# Side-chain changes at an antibody interface with archaeal Rpo5

The binder, an antibody Fv, covered a surface of strands, flanking helices and loops on Rpo5, a subunit of archaeal DNA-directed RNA polymerase. Acidic side chains and lysines lay there among patches of hydrophobic residues. All structures and binding changes were computed for each variant, not measured.

Target sequence: MKRDILKHELVPDHEILAETELKKIFKDADFTQEQLPKIKIDDPVVKEIDAKVGDVLQITRKSSTAGTFVTYRIVDG

Starting design: VH: EVKLLESGGGLVQPGGSQKLSCAASGFTFRHHYMSWVRQAPGKGLEWIGEISKGGSITNYTPSLKDKFIISRDNAKNTLYLQMSKVRSEDTALYYCARKFLGSLDYWGQGTTLTVSS VL: DIVMTQAAFSNPVTLGTSASISCRSSKSIVNNIGMNFLYWYLQKPGQSPQLLIYQGSIQASGVPDRFSSSGSGTDFTLRISRVEAEDVGVYYCAQKFLLPMTFGGGTKLEIK

The predicted pose of the binder on its target:
């Protein structure tokens, strides 16, 4: 049980956002997608999910005590 | 189009075991966490648990942890729910659901498990 | 476990008017930077649940903007403007801030 909780904190879920989800999620954002932190195309997680250059990923991390945190990255060459 | 089709329900005696299946199509199955959710007759929704993309991580509602095992076969695009030591309160419609962005964005039609009392 | 609480029935509404459905969580489901982990689902009679709202306020694909969600910390409201006959069903709030994921008891929308 404790190790499963720590395992969640160490292996965040990466999900590719479709254009429609991007528009909805970033509708009120003050920044452009080019300003997002980057993740390289050669990153093992990017390869695992078959993401391509220009894809925006939602990265979800869970903590048993602090709850859930979401970050975004754009795939770059 | 995304499709999830549950099967394997039916009548089971108390103390028995049953294995439910969920056949997935219309999306890349191995890219998604998957969940099981159940609904007892006339009742609300209860999350049973989830399984990670590769199958290495499972999370369960704690009261159900010892009764249910979630597994998947990505080569067959199939999600499974193994149930053991079933009781009458396990009578329900069992849904398979796809996770996307923390939500359950697509649901199957469900398969009914009936546990005789 | 985070308990999600809903009334079993909404006040009956006339077609074309607005409805509100309340949901309360036993703990905050908004993290320290304001991200909201509230979800809304609709179960129409005889159908599987369908996602309406995710991440607090974002309409799911195909869901019109007359469905909206607002709230803070522990108190949330789904608003349905211009209610249509097809909106009949049971509305569930849910959280996935902490595991296990939990649903409210559901609120049945009634139309006069």
């Amino acid at each position: 049980m404790k190790r499963d909780i720590l395992k969640h904190e160490l292996v965040p879920d990466h999900e590719i956002l479709a254009e429609t989800e991007l528009k909805k999620i970033f509708k009120d954002a003050d920044f452009t997608q080019e300003q997002l932190p980057k993740i390289k195309i050669d990153d093992p997680v990017v390869k695992e999910i078959d993401a391509k250059v220009g894809d925006v990923l939602q990265i979800t991390r869970k903590s048993s005590t602090a709850g859930t945190f979401v970050t975004y990255r754009i795939v770059d060459g | 189009e995304v499709k999830l089709l549950e099967s394997g329900g039916g009548l089971v005696q108390p103390g028995g075991s049953q294995k439910l299946s969920c056949a997935a199509s219309g999306f890349t199955f191995r890219h998604h966490y998957m969940s099981w959710v159940r609904q007892a007759p006339g009742k609300g929704l209860e999350w049973i648990g989830e399984i990670s993309k590769g199958g290495s991580i499972t999370n369960y509602t704690p009261s159900l942890k010892d009764k249910f095992i979630i597994s998947r076969d990505n080569a067959k695009n199939t999600l499974y729910l193994q149930m053991s030591k079933v009781r009458s309160e396990d009578t329900a419609l069992y849904y398979c659901a796809r996770k996307f962005l923390g939500s359950l964005d697509y649901w199957g039609q469900g398969t009914t498990l009936t546990v005789s009392s | 476990d985070i308990v999600m609480t809903q009334a079993a029935f909404s006040n009956p509404v006339t077609l074309g008017t607005s409805a509100s459905i309340s949901c309360r969580s036993s703990k905050s489901i908004v993290n320290n930077i304001g991200m909201n982990f509230l979800y809304w689902y609709l179960q129409k009679p005889g159908q599987s649940p369908q996602l309406l709202i995710y991440q607090g306020s974002i309409q799911a694909s195909g869901v019109p903007d007359r469905f909206s969600s607002s709230g803070s910390g522990t108190d949330f409201t789904l608003r349905i403007s211009r209610v249509e006959a097809e909106d009949v069903g049971v509305y569930y709030c849910a959280q996935k801030f902490l595991l296990p994921m939990t649903f409210g008891g559901g609120t049945k929308l009634e139309i006069k």

Numbering is sequential along each chain. Binder residues are marked VH or VL, and all others belong to the target. The starting design served as the first lead.

## Round 1: Thr for VH Ile57, Trp for VH Leu101

Introducing threonine in place of VH Ile57 and tryptophan in place of VH Leu101 sharply lowered predicted affinity. In CDR-H3, the leucine had rested against target Glu15, Leu17, Glu21 and Gln58, its backbone hydrogen-bonded to Glu15, whereas the CDR-H2 isoleucine only grazed Lys7 and His8. The variant could not be placed reliably. Crowding by tryptophan was plausible, but neither change was tested alone.

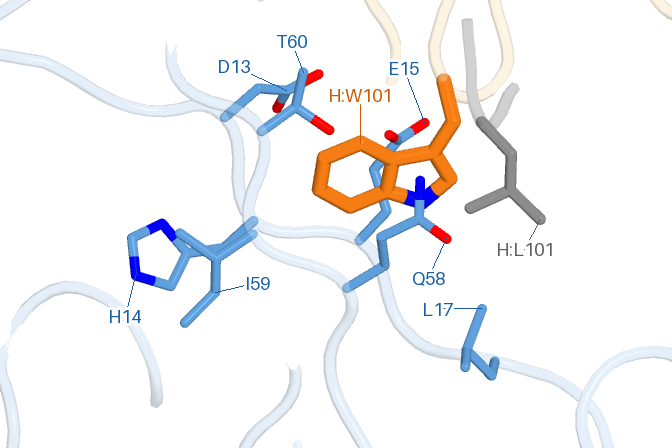
Tryptophan (orange) in place of VH Leu101 (gray), overlaid on the earlier pose near target Glu15, Leu17 and Gln58 (blue). Here and below, any dashes link polar atoms that lie close in one sampled model; the description keeps to bonds found in a majority of the models.

## Round 2: Met for VH Leu101

Judged against the current lead, methionine in place of VH Leu101 conferred greatly diminished predicted binding. No dependable binding geometry emerged. Since methionine is also hydrophobic, the site around target Leu17 may have required leucine's compact, branched shape.

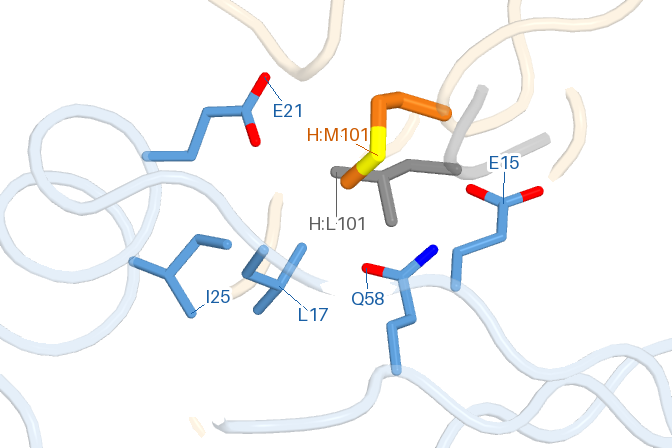
Methionine in place of VH Leu101, with target Glu15, Leu17, Glu21 and Gln58.

## Round 3: Ile for VH Lys53

Against the current lead, isoleucine in place of VH Lys53 was predicted to lose on binding. This CDR-H2 lysine had formed a salt bridge with target Asp13 and a hydrogen bond to the His14 backbone. Isoleucine's side chain could make neither, and its new contact with Glu48 apparently did not compensate.

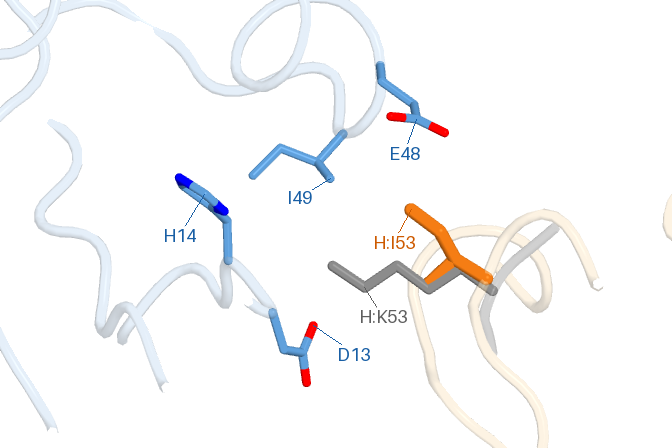
Isoleucine in place of VH Lys53, with target Asp13, His14 and Glu48.

## Round 4: Leu for VH Ile57, Lys for VH Asn59

Introducing leucine in place of VH Ile57 and lysine in place of VH Asn59 kept predicted affinity about level. Leucine leaned on target Glu9, where isoleucine had brushed Lys7 and His8, while the other CDR-H2 position made no lasting contact before or after. The pair was not retained.

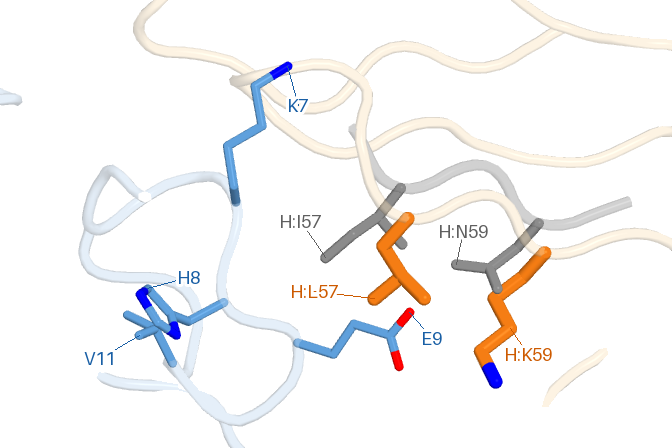
Leucine and lysine in place of VH Ile57 and VH Asn59, with target Lys7, His8 and Glu9.

## Round 5: Asn for VH Lys53

Compared with the current lead, asparagine in place of VH Lys53 gave much weaker modelled binding. The complex was too uncertain to interpret. With both polar and hydrophobic replacements faring worse, lysine's charge and reach toward target Asp13 probably mattered.

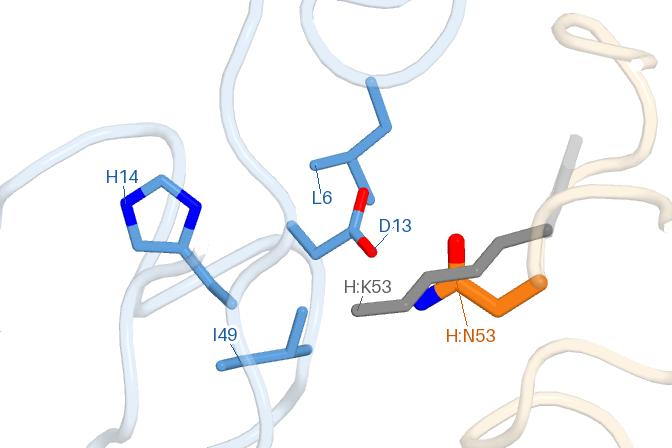
Asparagine in place of VH Lys53, with target Asp13 and His14.

## Round 6: Gln for VL Asn32

Glutamine in place of VL Asn32 likely tied with the current lead on predicted binding. The longer CDR-L1 amide reached target Phe69, where asparagine had lacked a stable contact, but VH Phe100 lost its contact with Glu15. The lead stood.

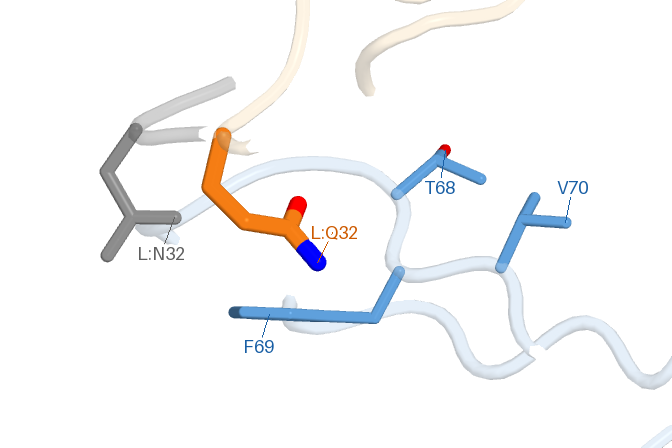
Glutamine in place of VL Asn32, with target Thr68, Phe69 and Val70.

## Round 7: Ile for VL Met35

Introducing isoleucine in place of VL Met35 roughly preserved computed affinity. Either CDR-L1 side chain lay against target Val70, suggesting that this hydrophobic contact accepted more than one shape. VH Phe100 again parted from Glu15, and the change was not kept.

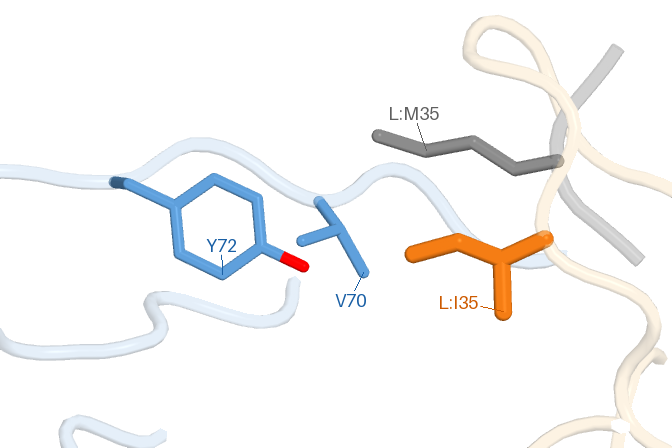
Isoleucine in place of VL Met35, with target Val70 and Tyr72.

## Round 8: Ala for VL Leu98

Judged against the current lead, alanine in place of VL Leu98 diminished predicted binding. The CDR-L3 leucine had covered target Gly67, where the absence of a side chain allows close approach to the backbone. Alanine seemed too short to do so. New hydrogen bonds from VH His31 to the Glu48 backbone and from VL Tyr54 to Glu21 did not make up the difference.

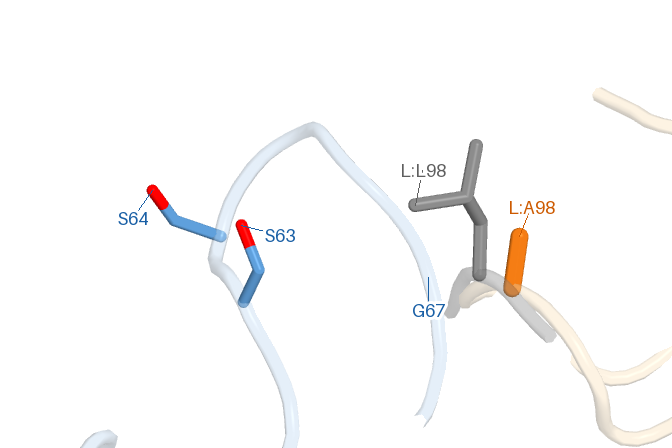
Alanine in place of VL Leu98, with target Ser63, Ser64 and Gly67.

## Round 9: Val for VL Tyr54

Against the current lead, valine in place of VL Tyr54 was predicted to tie on binding. The framework tyrosine had only skimmed target Glu21, Lys24 and Ile25, so its removal probably cost little. Other contacts shifted in both directions: VL Ile33, for example, replaced VL Met35 on Val70. The lead was unchanged.

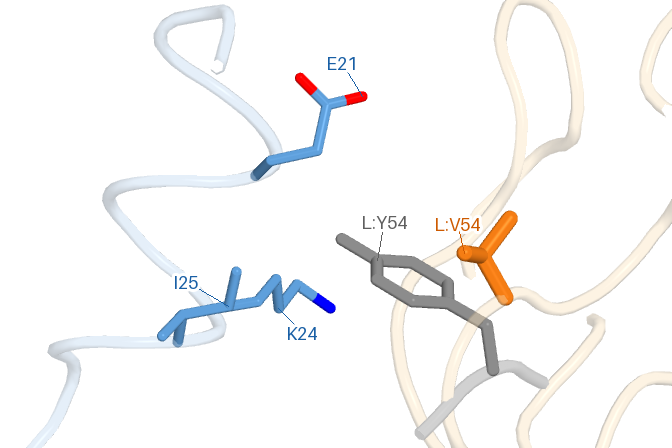
Valine in place of VL Tyr54, with target Glu21, Lys24 and Ile25.

## Round 10: Trp for VH Tyr33

Introducing tryptophan in place of VH Tyr33 greatly lowered expected affinity. The CDR-H1 tyrosine had sat against target Asp13, the salt-bridge partner of both VH Lys53 and VH Lys99. A larger ring may have disturbed this cluster, although no reliable structure was available to confirm it.

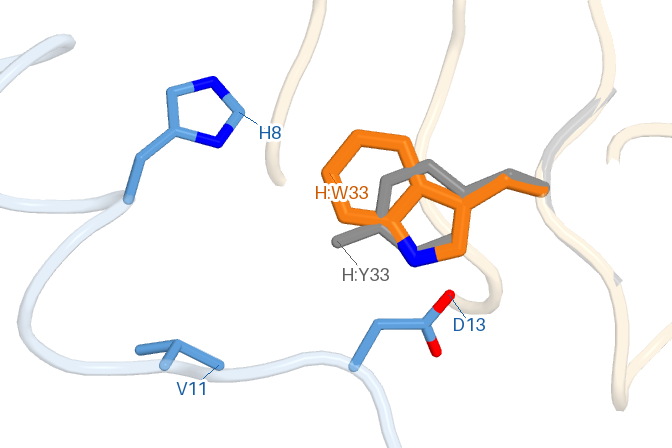
Tryptophan in place of VH Tyr33, overlaid on the earlier pose near target His8, Val11 and Asp13.

## Round 11: Gln for VL Lys96

Judged against the current lead, glutamine in place of VL Lys96 conferred improved predicted binding. The CDR-L3 lysine had pressed against target Lys62, pairing two positively charged residues. Glutamine kept the backbone hydrogen bonds to Lys62 and Thr68 and added a side-chain bond to Lys62, plausibly turning repulsion into attraction. The gain came even though VH Lys99 lost its salt bridge with Asp13 and approached Lys62. This variant became the current lead.

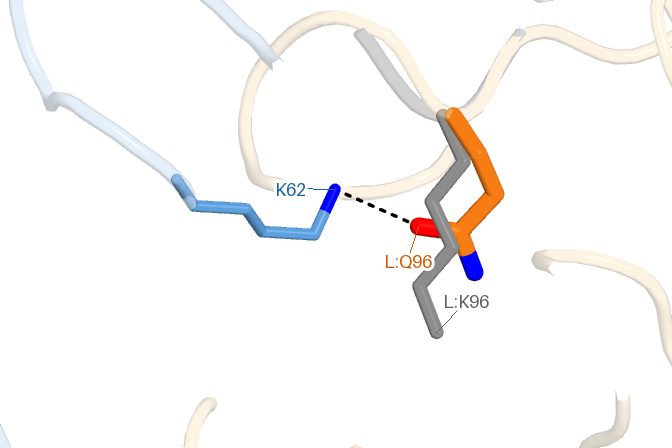
Glutamine in place of VL Lys96, with target Lys62.

## Round 12: Asn for VH Tyr33, Asn for VL Ser61

Against the new lead, asparagine in place of both VH Tyr33 and VL Ser61 likely lost on modelled binding. VH Asn33 hydrogen-bonded to target Asp13, VL Asn61 in CDR-L2 bonded to Glu21 and Lys24, and VH Glu50 paired with Lys62. Losing the tyrosine's packing and the VL Gln96 backbone bond to Lys62 may have outweighed these gains, but neither change could be singled out.

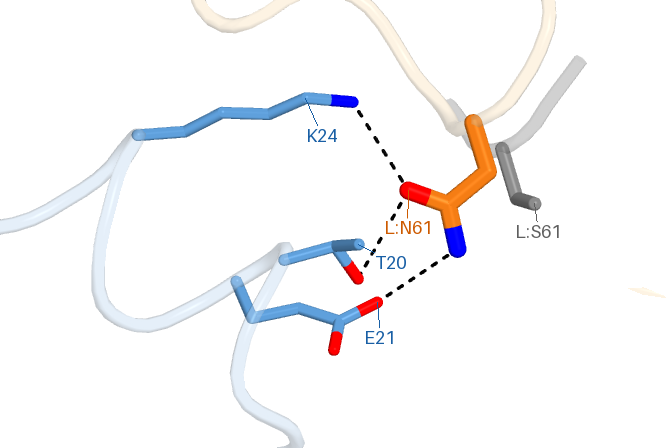
Asparagine in place of VL Ser61, with target Glu21 and Lys24.

## Round 13: Ile for VH Gly55, Trp for VL Ala60

Introducing isoleucine in place of VH Gly55 and tryptophan in place of VL Ala60 left predicted affinity about the same. The CDR-H2 position remained without a steady partner. In CDR-L2, where alanine had grazed target Lys24, tryptophan made a backbone hydrogen bond to it and lay against Glu21. VL Tyr54 also met Glu21 as VH Phe100 left it, suggesting an even trade. Neither change was kept.

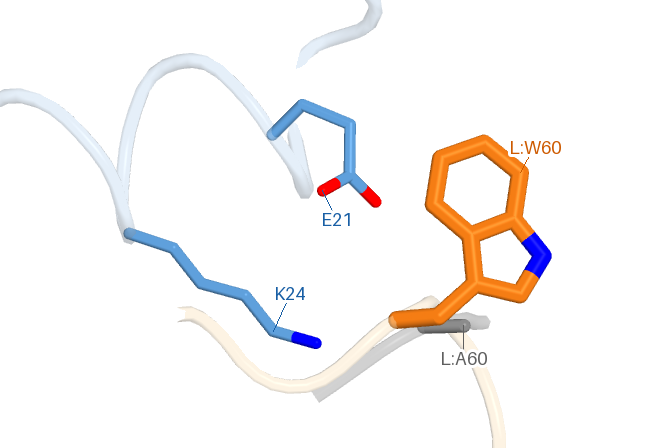
Tryptophan in place of VL Ala60, with target Glu21 and Lys24.

## Round 14: Trp for VH Ser56, Leu for VH Phe100

Relative to the current lead, tryptophan in place of VH Ser56 with leucine in place of VH Phe100 diminished computed binding. The CDR-H2 tryptophan met target Leu6 and Lys7 instead of His8, which VH Ile57 also released. In CDR-H3, leucine scarcely reached Glu15 and Glu21, both previously covered by phenylalanine. Either loss could have contributed.

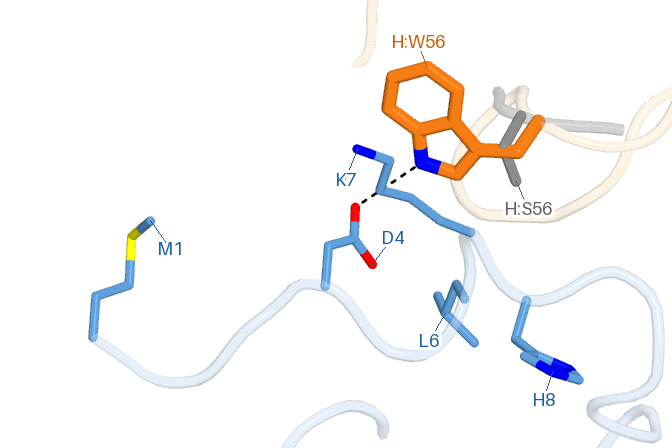
Tryptophan in place of VH Ser56, with target Leu6, Lys7 and His8.

## Round 15: Met for VH His31, Tyr for VH Lys99

Against the current lead, methionine in place of VH His31 with tyrosine in place of VH Lys99 was predicted to lose heavily on binding. Methionine kept the CDR-H1 contact with target Ile49 but not the hydrogen bond to Asp50, and the salt bridge from VH Arg30 to Asp50 vanished. Tyrosine settled on Glu15 and removed a positive charge near Lys62, although VL Gln96 lost its backbone bond there. Release of Asp50 was one possible cause, but the changes were not separated.

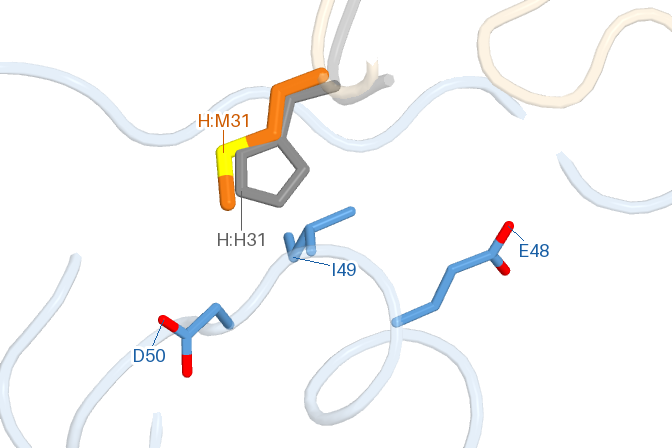
Methionine in place of VH His31, with target Ile49 and Asp50.

## Round 16: His for VH Phe100, Leu for VH Gly102

Introducing histidine in place of VH Phe100 and leucine in place of VH Gly102 raised predicted affinity. Histidine gave up packing against target Glu15 but stayed on Glu21, adding a hydrogen bond that a phenyl ring cannot offer. Leucine reached Thr60 from a position with no stable contact before. Either CDR-H3 change could have supplied the gain, which came despite VL Gln96 losing its side-chain bond to Lys62. Both were carried into the current lead.

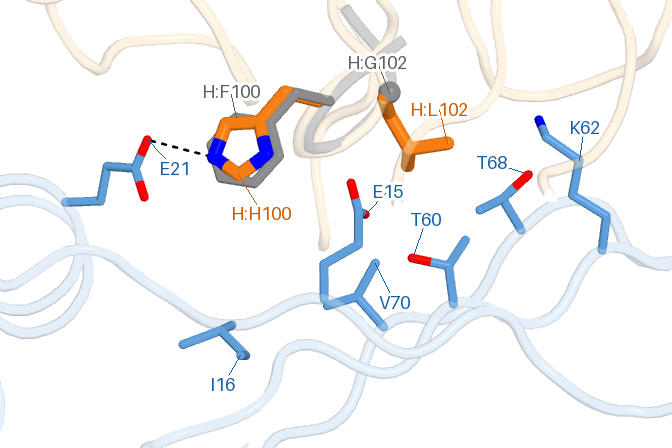
Histidine and leucine in place of VH Phe100 and VH Gly102, with target Glu15, Glu21 and Thr60.

## Round 17: Arg for VH Lys99

Judged against the current lead, arginine in place of VH Lys99 conferred no clear change in predicted binding. By then the CDR-H3 lysine only brushed target Glu15 and Lys62. Arginine formed a salt bridge with Asp13 but also brought its charge close to Lys62, effects that may have cancelled. Lysine was retained.

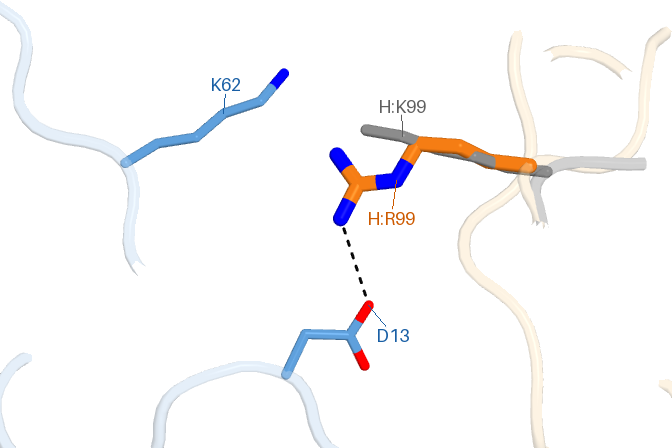
Arginine in place of VH Lys99, with target Asp13 and Lys62.

## Round 18: Tyr for VH His31, Val for VL Gln55

Against the current lead, tyrosine in place of VH His31 with valine in place of VL Gln55 likely lost on modelled binding. Like methionine earlier, tyrosine held target Ile49 while both it and VH Arg30 lacked bonds to Asp50. In CDR-L2, valine could not reproduce glutamine's hydrogen bond to Gln58. Each change removed a polar link, leaving their shares unresolved, and neither was kept.

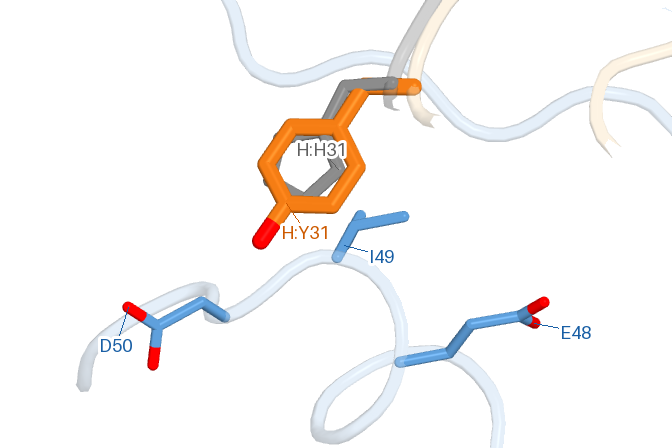
Tyrosine in place of VH His31, with target Ile49 and Asp50.

## The final design

The best design was the round 16 lead, with glutamine in place of VL Lys96, histidine in place of VH Phe100 and leucine in place of VH Gly102. Its predicted binding was far better than that of the starting design, and its interface was modelled with confidence.

Final sequence: VH: EVKLLESGGGLVQPGGSQKLSCAASGFTFRHHYMSWVRQAPGKGLEWIGEISKGGSITNYTPSLKDKFIISRDNAKNTLYLQMSKVRSEDTALYYCARKHLLSLDYWGQGTTLTVSS VL: DIVMTQAAFSNPVTLGTSASISCRSSKSIVNNIGMNFLYWYLQKPGQSPQLLIYQGSIQASGVPDRFSSSGSGTDFTLRISRVEAEDVGVYYCAQQFLLPMTFGGGTKLEIK

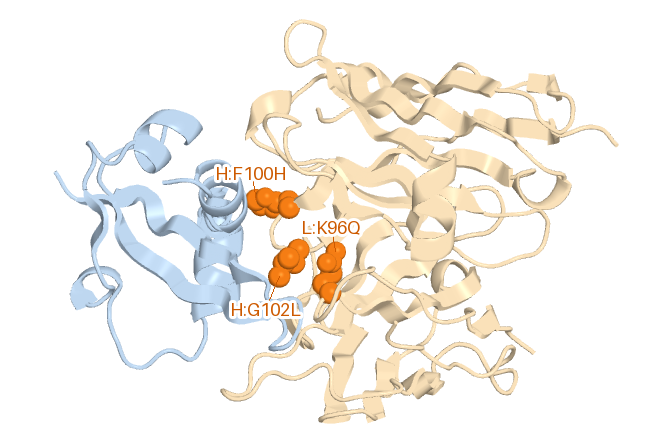
The final complex, with the target pale blue, the binder pale orange and the changed side chains as orange spheres.

## What the predictions favored

Opposite the target's acidic residues, the predictions favored positive charges and hydrogen-bond donors: VH Lys53 at Asp13, VH Arg30 and VH His31 at Asp50, and possibly VH His100 at Glu21. Opposite target Lys62, they preferred a neutral amide, VL Gln96, to another lysine.

Packing appeared to depend on fit. The favored side chains were a branched VH Leu101 near Leu17, the single ring of VH Tyr33 on Asp13, and VL Leu98, long enough to cover Gly67. VH Leu102 added contact with Thr60, though it was tested only alongside VH His100.

The predictions argued against uncharged replacements for VH Lys53, reshaping VH Leu101, enlarging VH Tyr33, shortening VL Leu98 and, less certainly, giving up the bonds to Asp50. Changes confined to loosely engaged positions made little predicted difference, even when they added contacts.